The target was a nucleotidyltransferase from Actinomycetota, with this sequence: MAARPDLRSIVERNRMEILDLVRRHRGRSIAVFGSVARGEATLDSDIDFLVEFESSTSLLDLVHLEAALAELLGVDVDVVSEGALLDRDAEIRNDAIKL

The starting binder was a nanobody: QVQLQESGGGLVQPGGSLRLSCAASGFSAAIHGASWVRQAPGEGREWVSSIIAGFDTTYYADSVKGRFTIARDNVKNTLYLLMDSLKSDDTAVYYCARLRASTGEFHSWGQGTQVTVSS

Modelled complex:
């Protein structure tokens, strides 16, 4: 097998574990956005995740989820709360690939 | 890719004020976990301030607390650093960068804007 895995493949292979981490950190849903979602990522790229958190969550939930995802996936991860998005961010919501 | 562009630097007298801007192209998500970091000539980078939107949380280095304010303009999708009571020690190139909240590391740097405080 000559092809190397890409970041989108890494996310897909770990889908169930990602969803489990999200639930454990008070997340309702998770999507990939940014360069990975657009098929433009390299293995040096970060993975951008958009997460809808329950209203009772804290910044620590985001911090712990971000750390756990990075450990699981072996790559740098940025978690963005959906509550932080502005009306102008329709492109992010439209391009996001929900897991 | 997210591109960050700083502006608003310049020459100002001690005690003066400046407003720096950081614009993100493509995605406002770069501003949601965004920081200002500065570098004086011959020095390492010094963290100045961070904002993590969605949790209404702002942080400041002790050296700027009470003088600087980080804010996000939701209409213009712009991150600001409002600097008051400027001192010569504030002379530096000011960068905006994305903050990885879990590690405290900065990435996706802008090109910087020069602030010079001198009489």

All structures and binding outcomes here were predicted from modelled interfaces, and none was measured. Residues are numbered sequentially along each chain, not by an antibody scheme.

In the starting model, CDR3 faced an acidic patch, with binder Arg98, Arg100 and His107 among target Asp46, Asp48, Asp76 and Asp78. Binder Ala101 and Ser102 hydrogen-bonded to target Glu66. In CDR2, Ile52, Phe55 and Tyr59 gathered around target Leu59, while Ala53 rested on target Ala84. CDR1 reached target Ala84, Leu85, Asp89 and Ile92, and the framework met target Ala84, Leu86 and Arg88.

## Candidate 1: R100K

Binder Arg100 in CDR3 formed salt bridges with target Asp46, Asp76 and Asp78 and hydrogen-bonded to the Val77 backbone. Scored against the target, R100K showed a large predicted loss in affinity. No reliable pose emerged. Lysine kept the charge but probably could not reach several partners as arginine's broad guanidinium group does.

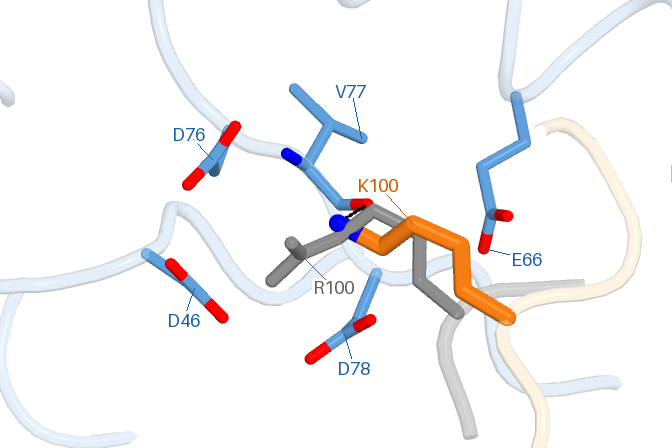
R100K near target Asp46, Asp76 and Asp78, with the old side chain gray, the new one orange and target residues blue. These views use one predicted model apiece and draw its polar contacts as dashes; the description keeps to bonds found in a majority of the models.

## Candidate 2: F27I+F55I

Binder Phe27 in CDR1 lay against target Ile92, and Phe55 in CDR2 covered target Ser58, Leu59, Leu62 and Ser81. Predicted affinity for F27I+F55I was flagged as down. The binder's placement was uncertain. Isoleucine may have covered less surface than the rings, but neither mutation could be blamed separately.

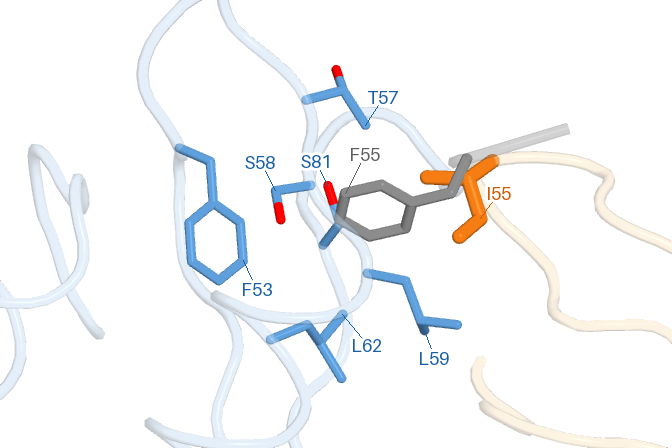
F55I beside target Ser58, Leu59, Leu62 and Ser81.

## Candidate 3: F27M+A53V

Binder Phe27 touched target Ile92, and Ala53 in CDR2 sat against target Ala84. The computed binding change for F27M+A53V was essentially none, so the starting design stayed. Met27 reached target Gly34, Arg38, Ile92 and Asp95, while Val53 only grazed Ala84. Binder Ser28 lost its hydrogen bond to target Asp89, and binder His32 its packing against Ala84. Gains and losses may have cancelled.

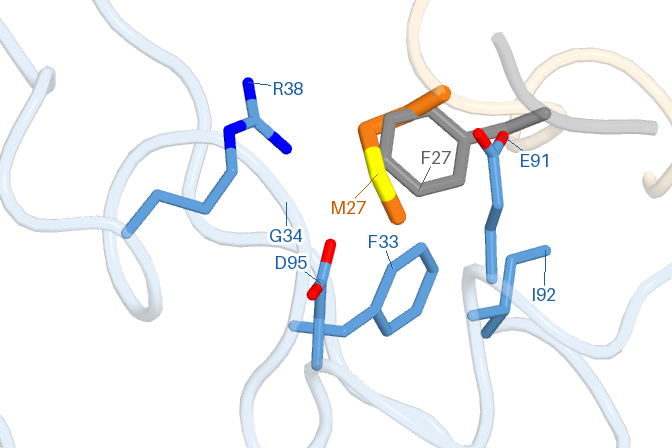
F27M among target Gly34, Arg38, Ile92 and Asp95.

## Candidate 4: T57A

Binder Thr57 in CDR2 had no lasting contact with the target. Variant T57A gave a predicted gain in affinity and became the best design so far. Ala57 just brushed target Leu59. Removing a polar, branched side chain may have suited that hydrophobic spot, although so faint a contact explained little.

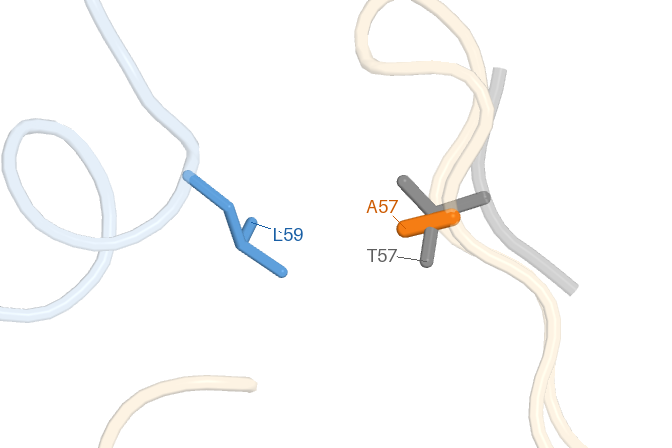
T57A next to target Leu59.

## Candidate 5: G33A

Binder Gly33 in CDR1 did not consistently touch the target. The predicted affinity flag for G33A was up, and the mutation was carried forward.

Ala33 made no stable contact either. Binder Ala53 settled back against target Ala84, while in the framework Asn74 and Val75 lost contacts with target Leu86 and Arg88, and Arg72 drew near the like charge of Arg88. These mixed shifts did not explain the gain. Alanine may have steadied a backbone that glycine left flexible.

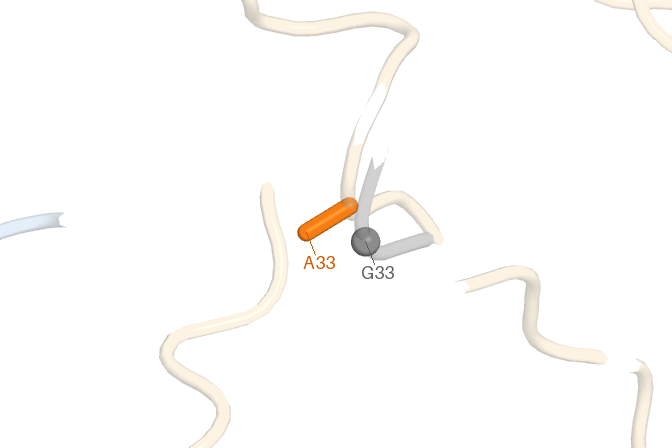
G33A, with no target residue close enough to draw.

## Candidate 6: Y59F+F106Y

Binder Tyr59 in CDR2 by now only skimmed target Leu59, and Phe106 in CDR3 had no regular partner on the target. Computed binding increased with Y59F+F106Y, and both mutations were kept.

Phe59 packed against Leu59, while Tyr106 remained unengaged. Binder Arg98 lost its salt bridge to target Asp48, and binder His107 its hydrogen bond to target Asp78. A ring without a hydroxyl plausibly suited the leucine better, but neither mutation was tested alone.

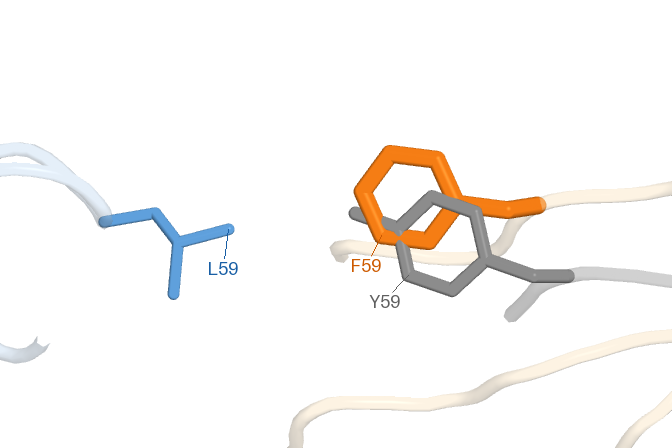
Y59F beside target Leu59.

## Candidate 7: F27N+G54A

In the best design so far, binder Phe27 contacted target Phe33, Gly34, Arg38 and Ile92, and Gly54 in CDR2 grazed target Gly83 and Ala84. Against the target, F27N+G54A showed a modelled loss in affinity.

Asn27 hydrogen-bonded to target Asp48, Ala54 lightly touched target Leu62, Ser81 and Ala84, and binder Ala53 lost its packing against Ala84. One polar bond may not have repaid the lost nonpolar contact.

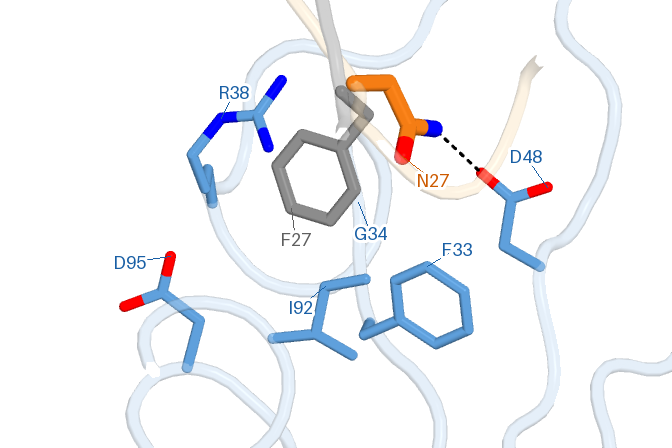
F27N near target Phe33, Arg38, Asp48 and Ile92.

## Candidate 8: A57M+A101K

Binder Ala57 brushed target Leu59, and Ala101 in CDR3 hydrogen-bonded through its backbone to target Glu66. Predicted affinity for A57M+A101K went down.

Met57 packed against Leu59. Lys101 kept the backbone bond and added salt bridges to target Glu66 and Asp78, contact with Leu62 and a hydrogen bond to the Val79 backbone. Binder Ser102 lost contact with target Val63. The richer contacts did not explain the loss, though crowding or the cost of burying a charge might have.

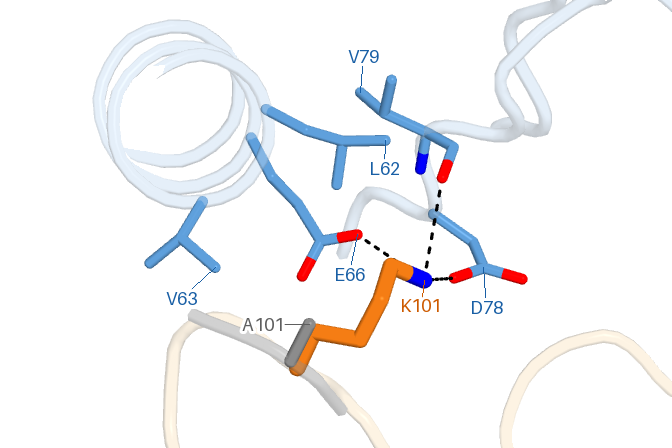
A101K among target Leu62, Glu66, Asp78 and Val79.

## Candidate 9: A53W

Binder Ala53 rested on target Ala84. The computed binding change for A53W was a large decrease. Trp53 still met Ala84, but binder Asn77 lost a hydrogen bond to target Arg88, and binder Arg72 no longer lay near that arginine. The bulky indole may have pushed the neighbouring framework away from the target.

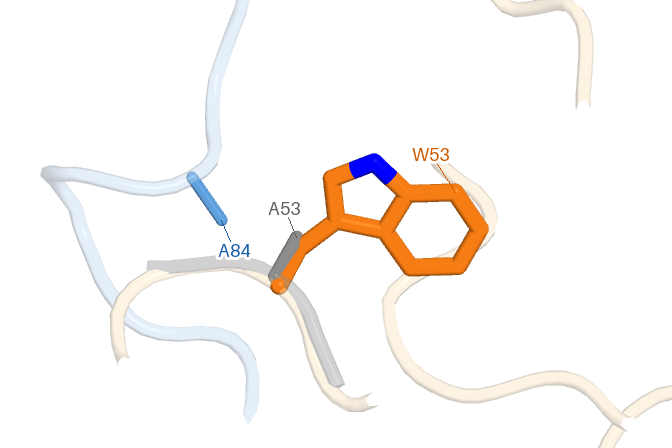
A53W beside target Ala84.

## Candidate 10: A53D+R100Y

Binder Ala53 touched target Ala84, while Arg100 bridged target Asp46, Asp76 and Asp78. Variant A53D+R100Y scored as a large predicted loss in affinity. The complex could not be modelled with confidence. Either a carboxylate at a nonpolar contact or a missing positive charge at the acidic patch could have been responsible.

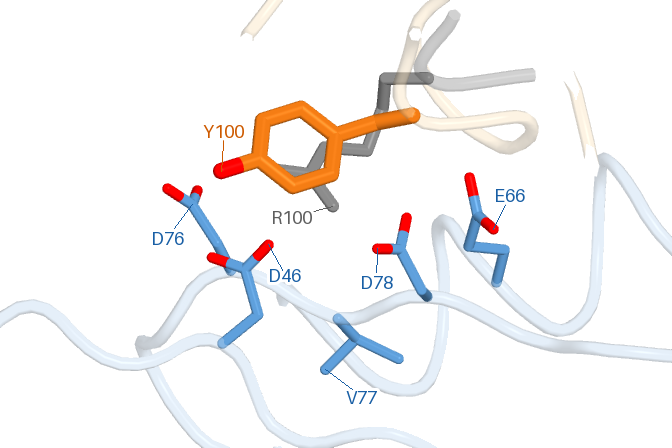
R100Y laid onto the earlier design's pose, near target Asp46, Asp76 and Asp78.

## Candidate 11: A29V+R100Y

Binder Ala29 in CDR1 grazed target Val80 and Ile92, and Arg100 held its three target aspartates. The predicted affinity flag for A29V+R100Y was sharply down. No dependable pose was found. Neutral tyrosine could not replace the salt bridges, which was the likelier cause, although Val29 may have contributed.

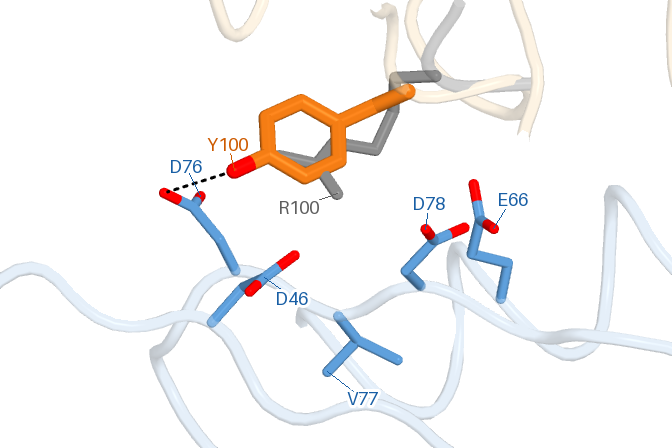
R100Y with target Asp46, Glu66, Asp76 and Asp78.

## Candidate 12: I52M+G54L

In CDR2, Ile52 lay against target Leu59, and Gly54 skimmed target Gly83 and Ala84. Computed binding fell steeply with I52M+G54L. The pose was too uncertain to assign contacts. Leucine may not have fitted the space or backbone shape that glycine allowed, but its effect was not separated from methionine's.

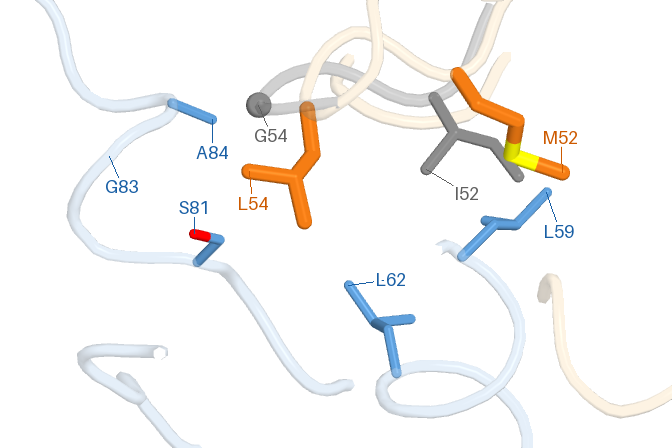
I52M+G54L near target Leu59, Leu62, Gly83 and Ala84.

## Candidate 13: R100S+S102H

Binder Arg100 engaged the target's aspartates, while Ser102 in CDR3 nestled against target Val63, Glu66 and Ala67 and hydrogen-bonded to Glu66. Scored against the target, R100S+S102H showed a large predicted loss in affinity. No trustworthy placement resulted. The pair probably weakened CDR3's hold on both the acidic patch and the adjacent helix.

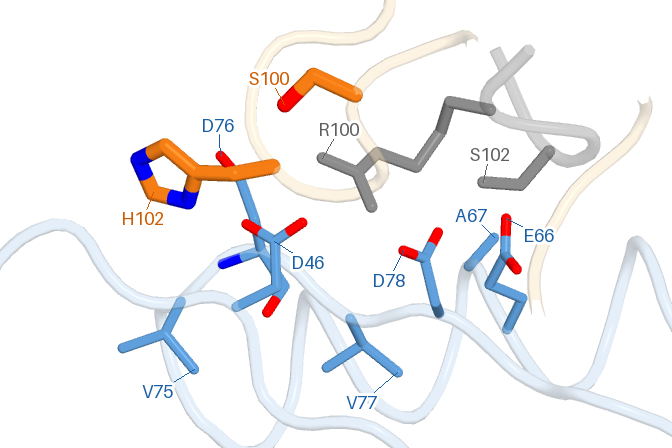
R100S+S102H laid onto the earlier design's pose, near target Asp46, Glu66, Ala67, Asp76 and Asp78.

## Candidate 14: I52L

Binder Ile52 leaned on target Leu59. Predicted affinity for I52L was flagged as down. Leu52 kept that contact, but binder Asn77 lost its hydrogen bond to target Arg88. Since the two side chains are the same size, isoleucine's branching probably fitted better.

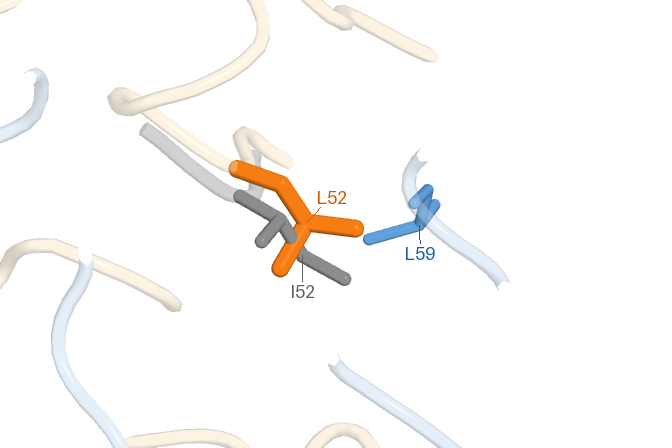
I52L next to target Leu59.

## Candidate 15: S102R

Binder Ser102 sat against target Val63, Glu66 and Ala67, bonding to Glu66 through both backbone and hydroxyl. The modelled binding change for S102R was a large decrease.

Arg102 kept the backbone bond, touched target Glu66, Ala67 and Ala70, and formed a salt bridge with Asp76. The side-chain bond to Glu66 and the Val63 contact were gone. Serine's close fit against the helix apparently mattered more than another charge pair.

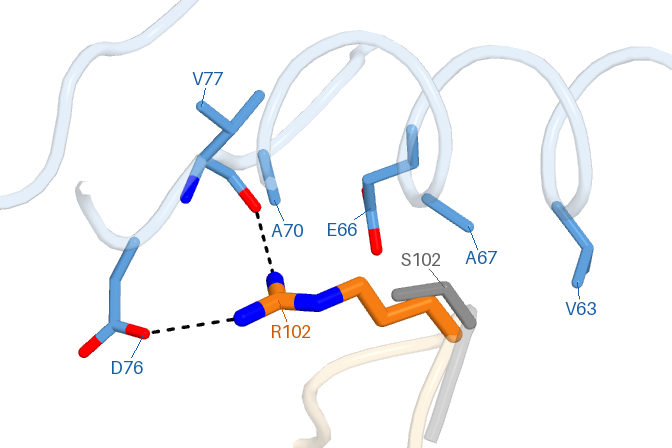
S102R among target Val63, Glu66, Ala67, Ala70 and Asp76.

## Candidate 16: A53V

The methyl group of binder Ala53 met target Ala84. Variant A53V, this time on its own, gave a predicted loss in affinity. Val53 retained the contact and binder His107 regained its hydrogen bond to target Asp78, but binder Asn77 lost its bond to target Arg88. Together with the larger loss for tryptophan, this suggested little spare room.

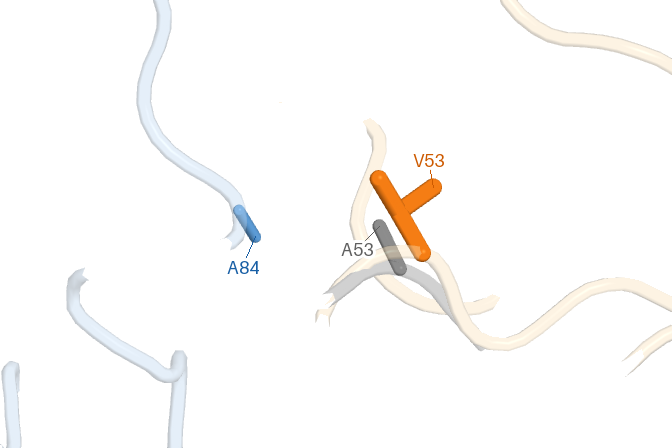
A53V beside target Ala84.

## Candidate 17: R98G+R100Y

In CDR3, Arg98 paired with target Asp78, and Arg100 with target Asp46, Asp76 and Asp78. Predicted affinity for R98G+R100Y went far down. The model gave no reliable arrangement. Removing both positive charges probably left the aspartates without their main partners, and glycine may also have loosened the loop.

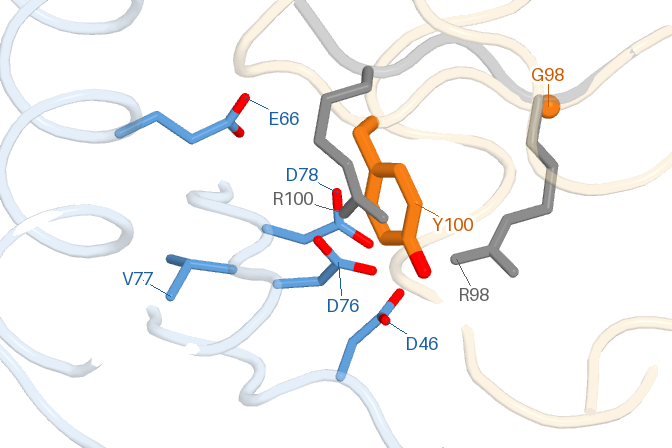
R98G+R100Y laid onto the earlier design's pose, near target Asp46, Asp76 and Asp78.

## Candidate 18: F27M+I31L

In CDR1, Phe27 contacted target Phe33, Gly34, Arg38 and Ile92, and Ile31 grazed target Arg88. Computed binding increased with F27M+I31L, making it the best design so far.

Met27 packed only against target Phe33, and Leu31 had no persistent contact. Binder Ser28 and His32 gained hydrogen bonds to target Glu91 and Asp78, respectively. Binder Arg100 lost its bridge to Asp78, and binder Asn77 its bond to target Arg88. CDR1 may have settled more favorably, but neither mutation could be credited alone.

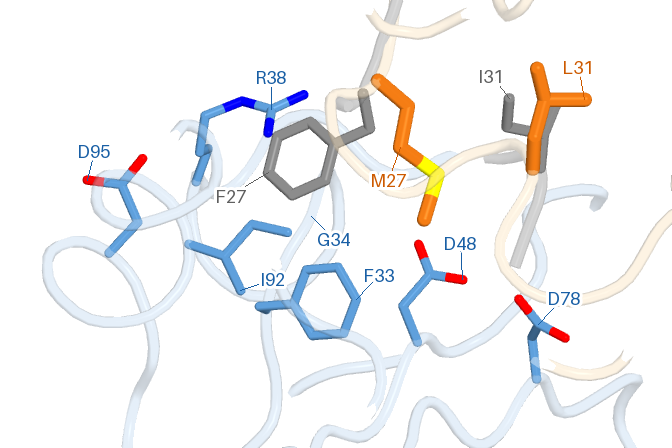
F27M+I31L near target Phe33, Arg38, Asp78 and Ile92.

## Candidate 19: I52W

Binder Ile52 still rested on target Leu59. Scored against the target, I52W showed a predicted loss in affinity. Trp52 also touched Leu59, but binder Ser102 lost contact with target Val63. As with leucine, a differently shaped side chain may have disturbed the fit elsewhere.

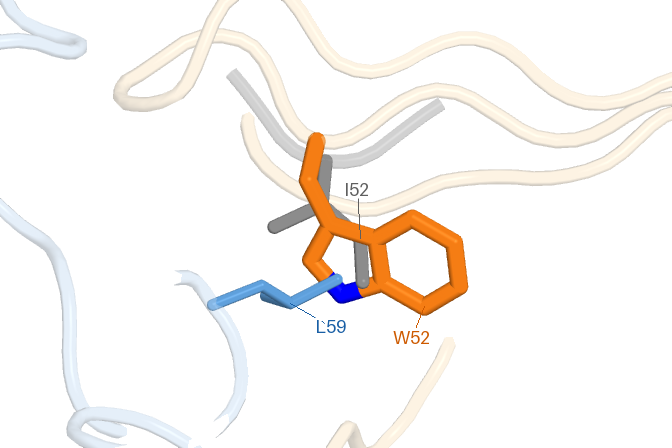
I52W beside target Leu59.

## The final design and the target's preferences

The best design overall was candidate 18, carrying F27M+I31L+G33A+T57A+Y59F+F106Y. Its interface was modelled with confidence, and its predicted binding was far better than that of the start.

Final sequence: QVQLQESGGGLVQPGGSLRLSCAASGMSAALHAASWVRQAPGEGREWVSSIIAGFDATFYADSVKGRFTIARDNVKNTLYLLMDSLKSDDTAVYYCARLRASTGEYHSWGQGTQVTVSS

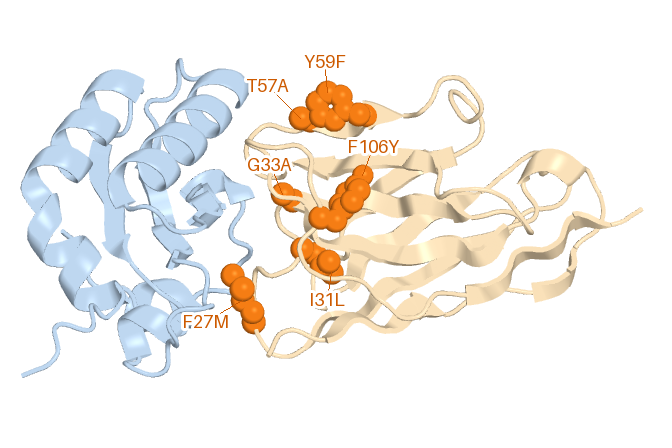
The whole final complex, with the target pale blue, the binder pale orange and side chains that differ from the start as orange spheres.

The predictions favored arginine at binder position 100, facing target Asp46 and Asp76, with binder Arg98 paired to target Asp78. Every candidate that replaced Arg100 fared far worse, even with lysine alone. At binder position 102, a small serine bonded to target Glu66 was much preferred to arginine.

Around target Leu59, the favored binder surface was hydrophobic: Ile52, Phe55 and Phe59, with a small Ala57 alongside. Opposite target Ala84, binder Ala53 did best, and both pairs that replaced Gly54 lost ground. In CDR1, the predictions favored Ala33 over glycine and Met27 together with Leu31, with Ser28 and His32 supplying hydrogen bonds.

The models argued against removing CDR3's arginines, enlarging binder position 53, and swapping Ile52 for leucine or tryptophan. Extra contacts were a poor guide, since both candidates that added a positive charge to CDR3 formed new salt bridges yet lost predicted affinity.